Q: The target is a bacterial cupin, with this sequence: MPDWRRRLGLEAHPEGGFFRRTYTSPHVTHTAGGPRPTATSIHYLLTRDEPRGRLHRNRSDILHFLLDGGPVEYVTVTSDGVLERVTLRAGDRHFLAVPGQVWKASQLVGDATHALVAEVVTPGFDYADHRFAVGEDFAHLPALRAELAPFLP

The starting minibinder is: GDYDKVKGQILLLLAIAEKAGNEEGEAFMRALLKALEEMKPKFLALAEKAEKGEATPEERRDLLQIKAIFAWQFRRFYNKYIKNR

In silico complex, binder last:
């Protein structure tokens, strides 16, 4: 397993895992939440000792590109409560778009030792657009809440 | 307020790691501090609304989850870098 944390200067992320900002567009677009870069990007890494990204959503779209390792499973939940699971796997599926306002979490699956992913957020990332999930967000759907428990703190 | 309490805890744990020479623990807490500073406008706005009783249910949950995420990270830091040294 390559030492991606050191090689890419990745730091702990509040969601879990490790990341570093790789790009912030100098171009600006206007959103309901104010001006934003047209795009931002990060490298994001899950490891065996940090194997999950916690459940969150963003007003913006998030594009995911598997760069190394995997398999990594993405769990998404729409505003209608529809849960989907999509696995990124080298040589099979390397890309996932999660539209704005869709809840997303991630985890290593199978025998994965790590997953290195590029993420592009468009319009660009700002915490004003971001929300972490809490169990209360799913109180009206107890089976869904139970399925999501591993991705909640 | 709530923001200052979270920041104070990060700084305390950072100081503990620094005194122990625990470079990985220091880097962990510095990364969390950067994330907290990036959230500051949002955190303060939510906390102010909550104090005034003006926060929506979603805004109150958002504030609670931000605090819970940092509390979870503090427990992980303690177990990984302090308790088992």
């Amino acid at each position: 397993m390559p030492d991606w944390r050191r090689r890419l200067g990745l730091e702990a992320h509040p969601e879990g895992g490790f990341f570093r900002r790789t790009y912030t567009s100098p171009h600006v677009t206007h959103t309901a939440g104010g001006p934003r870069p047209t795009a931002t990007s990060i490298h994001y890494l899950l490891t065996r000792d940090e194997p999950r990204g916690r459940l969150h959503r963003n007003r913006s779209d998030i594009l995911h590109f598997l760069l190394d390792g995997g398999p990594v499973e993405y769990v998404t939940v729409t505003s209608d409560g529809v849960l989907e699971r999509v696995t990124l796997r080298a040589g099979d599926r390397h890309f996932l778009a999660v539209p704005g306002q869709v809840w997303k979490a991630s985890q290593l699956v199978g025998d994965a030792t790590h997953a290195l992913v590029a993420e592009v957020v468009t319009p660009g990332f700002d915490y004003a657009d971001h929300r972490f999930a809490v169990g209360e967000d799913f109180a009206h759907l107890p089976a869904l809440r139970a399925e999501l428990a591993p991705f909640l703190p | 307020g709530d923001y200052d309490k979270v920041k104070g805890q990060i700084l305390l744990l950072l100081a503990i790691a620094e005194k122990a020479g625990n470079e990985e623990g220091e880097a962990f807490m510095r990364a969390l501090l950067k994330a907290l500073e990036e959230m500051k406008p949002k955190f303060l706005a939510l906390a102010e609304k909550a104090e005034k009783g003006e926060a929506t249910p979603e805004e109150r949950r958002d504030l609670l989850q931000i605090k819970a995420i940092f509390a979870w990270q503090f427990r992980r830091f303690y177990n990984k870098y302090i308790k088992n040294r």

A: All structures and effects described here come from computation, not from experiment.

Q: Is binding impaired by changing the binder's isoleucine 69 to leucine?

A: Yes, it is predicted to be impaired. Ile69, on helix 3, rests against the target's Pro14, Phe132 and Pro153. Leucine loses Pro153, and the binder's Gln73 loses its hydrogen bond to the target's His13 backbone. Isoleucine's branching seems to fit this hydrophobic patch better, so it stays.

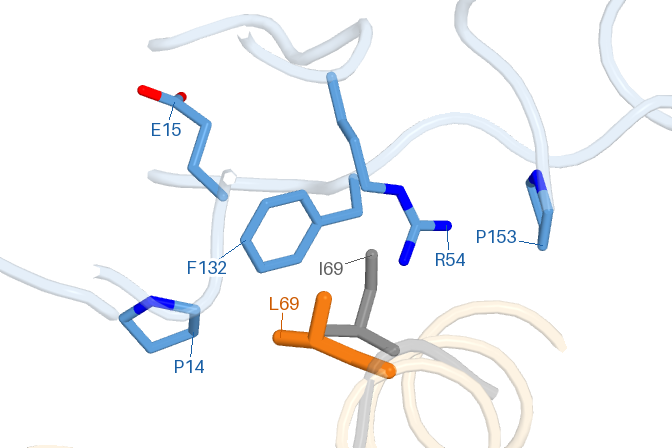
Isoleucine 69 to leucine, with the old side chain gray, the new one orange, and target residues including Pro14, Phe132 and Pro153 blue. These views use one predicted model apiece and draw its polar contacts as dashes; the text follows the consensus of the predictions, so the two can differ.

Q: Label the aspartate 62 to glutamate mutant as gain, loss or neutral for binding.

A: A large predicted loss. Asp62, on helix 3, lies against the target's Arg131, whereas the mutant cannot be placed reliably on the target. The charge is unchanged, so its position may matter, but the contacts don't establish why.

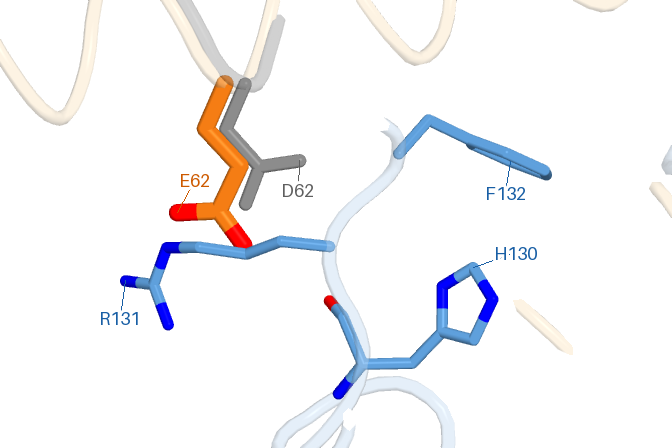
Aspartate 62 to glutamate, laid onto the incumbent's pose beside the target's His130, Arg131 and Phe132.

Q: Tell me if glutamate 58 to asparagine compromises binding.

A: Yes, predicted binding is severely compromised. Glu58, on helix 3, only grazes the target's Arg131, yet with asparagine no convincing binding arrangement emerges. A long, negative side chain may be valuable near that arginine. The starting design remains the incumbent.

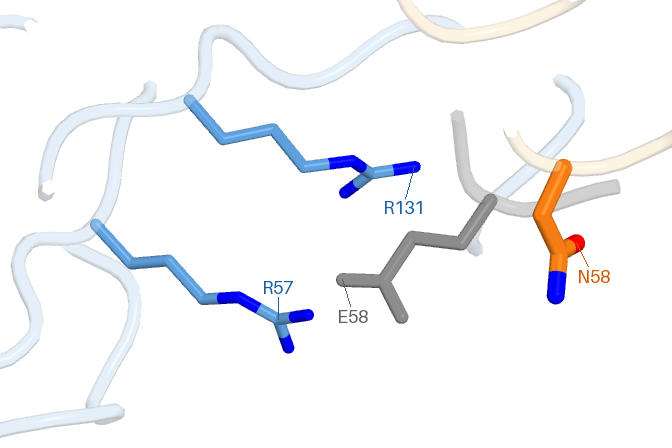
Glutamate 58 to asparagine, near the target's Arg57 and Arg131.

Q: Does glutamine 65 to tyrosine improve affinity?

A: No, predicted affinity drops. Gln65, on helix 3, lies along the target's Phe132, Ala133 and Val134. Tyrosine keeps those neighbours and reaches the target's Pro153, which the binder's Trp72 stops touching. The ring may be competing for space that is already well used.

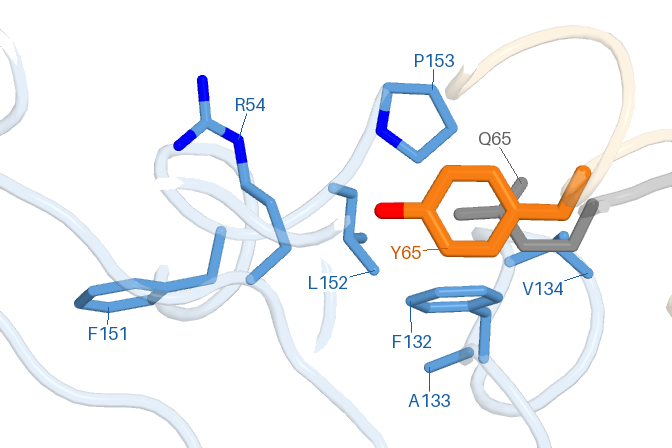
Glutamine 65 to tyrosine, among target residues including Phe132, Ala133, Val134 and Pro153.

Q: Briefly: alanine 45 to arginine and binding?

A: It improves predicted binding, and this mutant becomes the incumbent. Neither residue at this helix 2 position touches the target consistently, so direct contacts don't explain the gain.

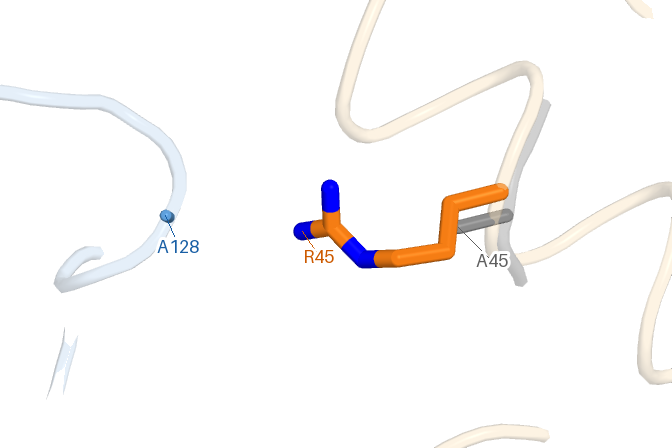
Alanine 45 to arginine, with the target's Ala128.

Q: With Arg45 in the binder, how does glutamine 65 to tyrosine alter recognition of the target?

A: Modelled recognition worsens sharply. In this incumbent, Gln65 also touches the target's Arg131 and hydrogen-bonds to it and to the Phe132 backbone. Tyrosine gives these up and again reaches the target's Pro153, which this time loses contact with the binder's Ile69. Lost hydrogen bonds plausibly compound the crowding.

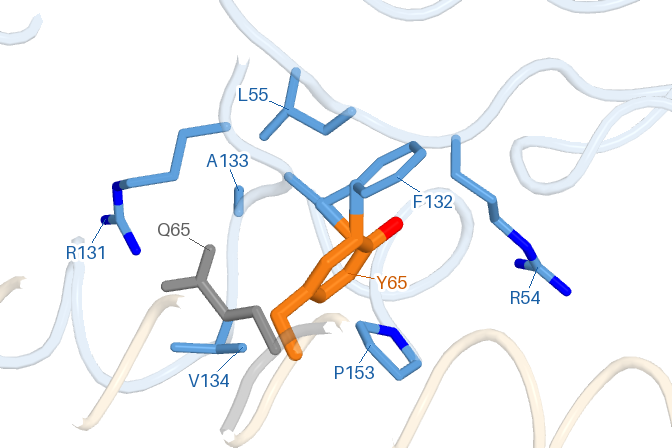
Glutamine 65 to tyrosine, with target residues including Arg131, Phe132 and Pro153.

Q: Is binding impaired by glutamate 38 to tryptophan together with glutamate 58 to tryptophan?

A: Yes, predicted binding is heavily impaired. On helix 2, Trp38 keeps glutamate's contact with the target's Tyr127 and adds Phe19. The incumbent's Glu58 forms salt bridges with the target's Arg57 and Arg131, while Trp58 merely leans on Arg131. Losing those charge pairs is a likely cost, though the two replacements can't be separated.

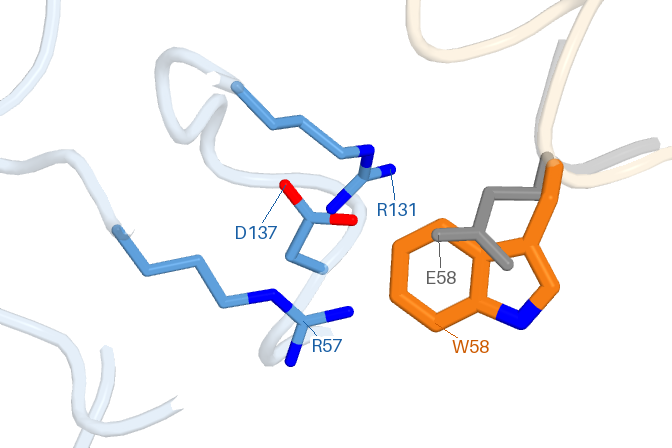
Glutamate 58 to tryptophan, near the target's Arg57, Arg131 and Asp137.

Q: Gain, loss or neutral: aspartate 62 to tryptophan with isoleucine 66 to leucine?

A: Neutral in the prediction, so neither is kept. Trp62 still meets the target's Arg131, and Leu66, also on helix 3, settles against the target's Phe132, which isoleucine only brushed. The binder's Ala31, Leu64 and Ala68 gain contacts, but its Lys42 stops packing against the target's Tyr127, and its Glu58 loses the Arg57 salt bridge and its packing with Arg131. These changes may cancel. Since tryptophan is tolerated here, size alone doesn't seem to explain glutamate's result at 62.

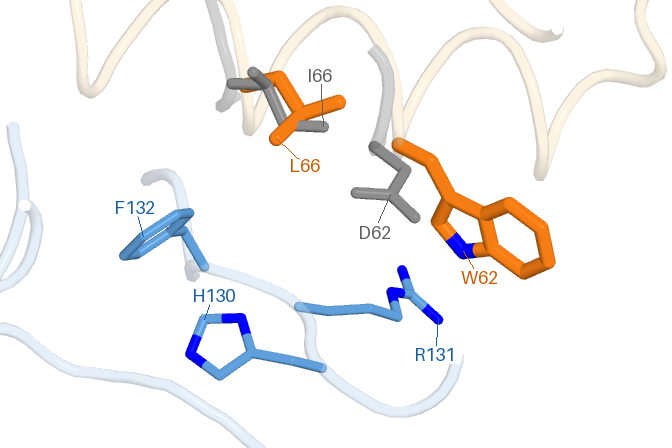
Aspartate 62 to tryptophan and isoleucine 66 to leucine, beside the target's His130, Arg131 and Phe132.

Q: Tell me if alanine 27 to lysine compromises binding.

A: No, predicted binding is intact and about the same. Neither side chain at this helix 2 position holds a lasting contact with the target. The binder's Ala31 picks up the target's Glu11 without evident benefit, and the incumbent stands.

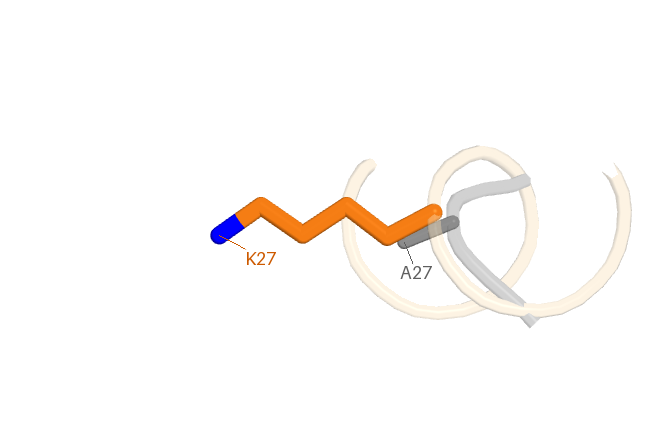
Alanine 27 to lysine, with no target residue near enough to draw.

Q: Does glutamate 38 to leucine improve affinity?

A: No, computed affinity drops. Both side chains sit against the target's Tyr127, so the contacts leave this unexplained. The site may prefer a polar or negative residue, which would also fit the result for the pair containing Trp38.

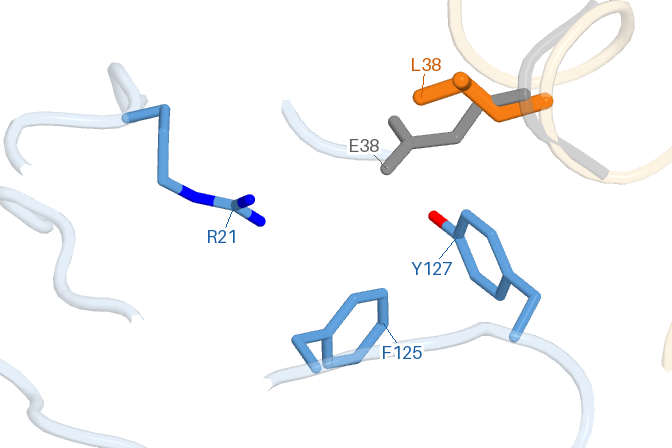
Glutamate 38 to leucine, near the target's Arg21, Phe125 and Tyr127.

Q: Briefly: isoleucine 69 to tyrosine and binding?

A: It greatly impairs predicted binding. Ile69 nestles among the target's Pro14, Phe132 and Pro153, but the tyrosine mutant has no dependable placement. Taken with leucine's result, this suggests a snug site, sensitive to shape and too small for an aromatic ring.

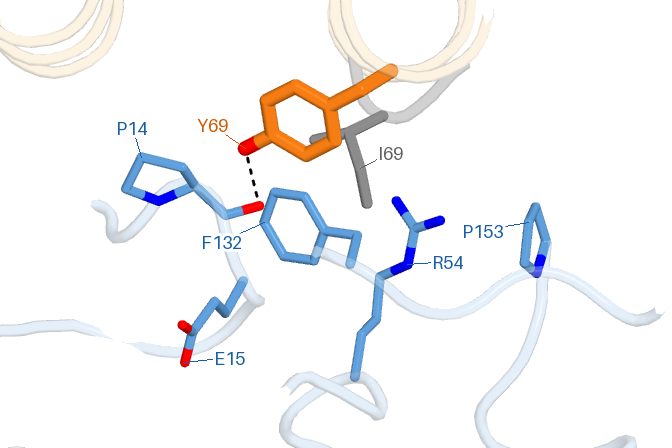
Isoleucine 69 to tyrosine, among target residues including Pro14, Phe132 and Pro153.

Q: How do leucine 32 to methionine and isoleucine 82 to leucine together alter recognition?

A: Predicted recognition improves, and both enter the incumbent. Leu32, on helix 2, has no stable target contact, while the longer, flexible methionine reaches the target's Ala12, His13 and Pro14. Position 82, on helix 3, makes no regular contact either way. Met32 is thus the likelier contributor, though it isn't tested alone. The gain comes even though the binder's Glu58 stops packing against the target's Arg131 and its Gln73 loses the His13 backbone bond.

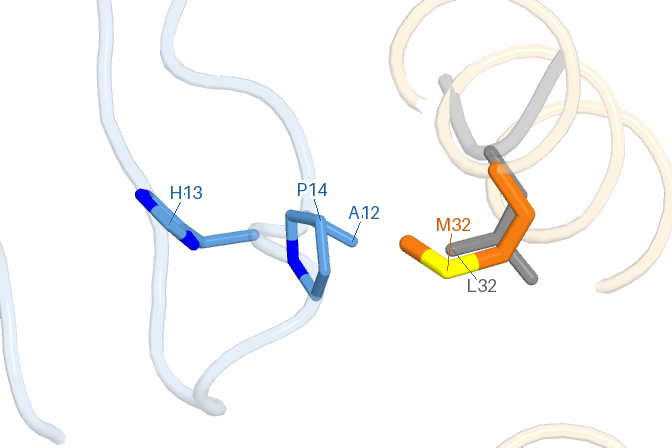
Leucine 32 to methionine, beside the target's Ala12, His13 and Pro14.

Q: Is binding impaired by phenylalanine 28 to valine?

A: Not at all; it's predicted to be enhanced, and Val28 is carried forward. Both residues touch the target's Ala12 from helix 2. The binder's Gln73 regains its bond to the target's His13 backbone, while its Met39 lets go of Pro14. The smaller side chain may let the helix sit more comfortably on this strand.

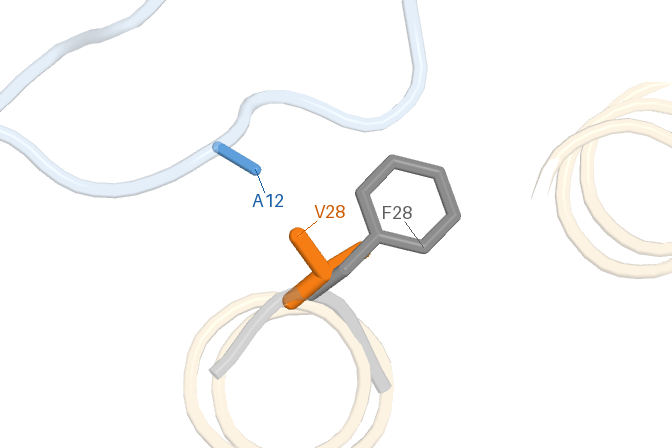
Phenylalanine 28 to valine, beside the target's Ala12.

Q: Label methionine 32 to tyrosine plus lysine 34 to isoleucine as gain, loss or neutral.

A: A predicted loss. Tyr32 covers the same target residues as methionine, but Ile34, also on helix 2, abandons lysine's salt bridge with the target's Glu11. The binder's Phe70 gains the target's Pro14, while its Trp72 loses Glu15 and its Gln73 loses the His13 bond. The missing salt bridge is a plausible cause, though tyrosine's bulk could also contribute. Neither replacement is kept.

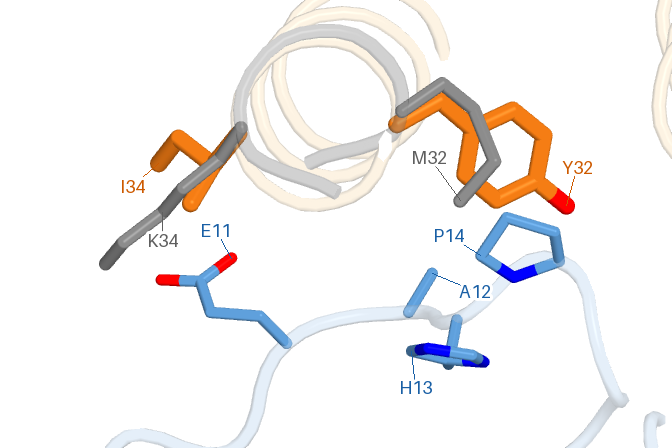
Methionine 32 to tyrosine and lysine 34 to isoleucine, along the target's Glu11 through Pro14.

Q: Tell me if alanine 31 to serine compromises binding.

A: No, binding is expected to stay about the same. On helix 2, serine keeps alanine's contact with the target's Ala12 and adds a hydrogen bond to its backbone. That bond may only repay the cost of taking a hydroxyl out of water. The incumbent keeps Ala31.

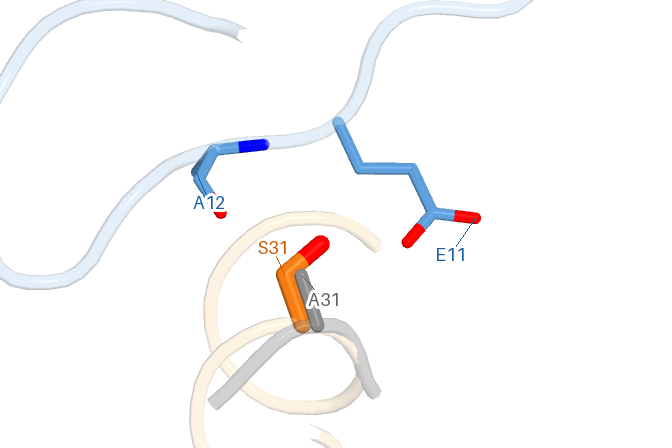
Alanine 31 to serine, beside the target's Glu11 and Ala12.

Q: Does alanine 27 to lysine, combined with glutamine 65 to glycine, improve affinity?

A: Yes, predicted affinity improves, and both are kept. Lys27 just skims the target's Arg5. Gly65 gives up glutamine's packing and its hydrogen bond to the target's Ala133 backbone, scarcely reaching Phe132 and Val134. However, the binder's Arg61 gains a backbone hydrogen bond with the target's Arg131 and packing against Asp137, and its Leu64 meets Val134. Removing the side chain may let helix 3 settle closer, which fits tyrosine's poor showing there. Lys27 alone is neutral in an earlier incumbent, which points toward glycine without isolating it.

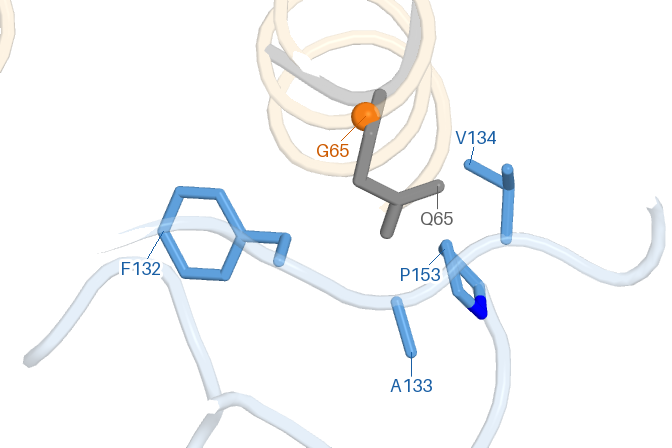
Glutamine 65 to glycine, near the target's Phe132, Ala133, Val134 and Pro153.

Q: Which design is best overall?

A: The incumbent carrying Lys27, Val28, Met32, Arg45, Gly65 and Leu82. It is predicted to bind far better than the start, and its interface is modelled with confidence. Its sequence is: GDYDKVKGQILLLLAIAEKAGNEEGEKVMRAMLKALEEMKPKFLRLAEKAEKGEATPEERRDLLGIKAIFAWQFRRFYNKYLKNR

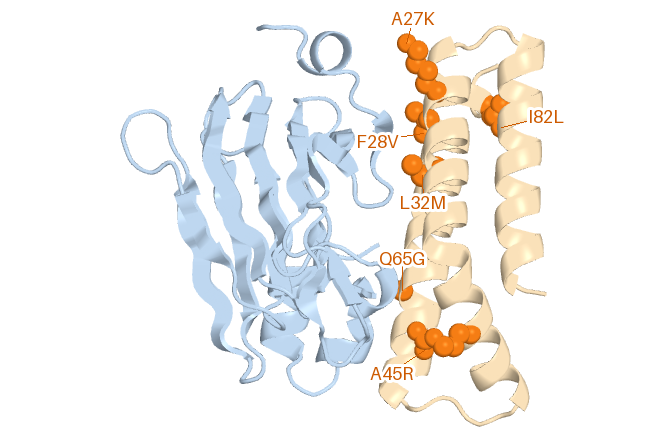
The whole final complex, with the target pale blue, the binder pale orange, and side chains that differ from the start as orange spheres.

Q: What does this target want from a binder?

A: The predictions favor a closely fitted hydrophobic centre. The binder's Ile69 sits among the target's Pro14, Phe132 and Pro153, with Trp72 alongside on the target's Arg54 and Pro153. On helix 2, they favor compact Val28 and probably flexible Met32 against the target's Ala12 to Pro14 stretch, while Met39 covers the target's Tyr127 and Phe132.

Around that centre, they favor keeping charged binder residues: Glu58 by the target's Arg57 and Arg131, Glu38 by its Tyr127, and probably Lys34 by its Glu11. The binder's Glu24, Arg61 and Arg76 pair with the target's Arg5, Asp137 and Glu50, and the binder's Lys42 and Gln73 hydrogen-bond to target backbone, though no mutant tests those positions.

At binder position 65, the predictions lean toward leaving room and disfavor tyrosine. They also count against leucine or tyrosine at 69, glutamate at 62, hydrophobic replacements at 38, and removing the negative charge at 58.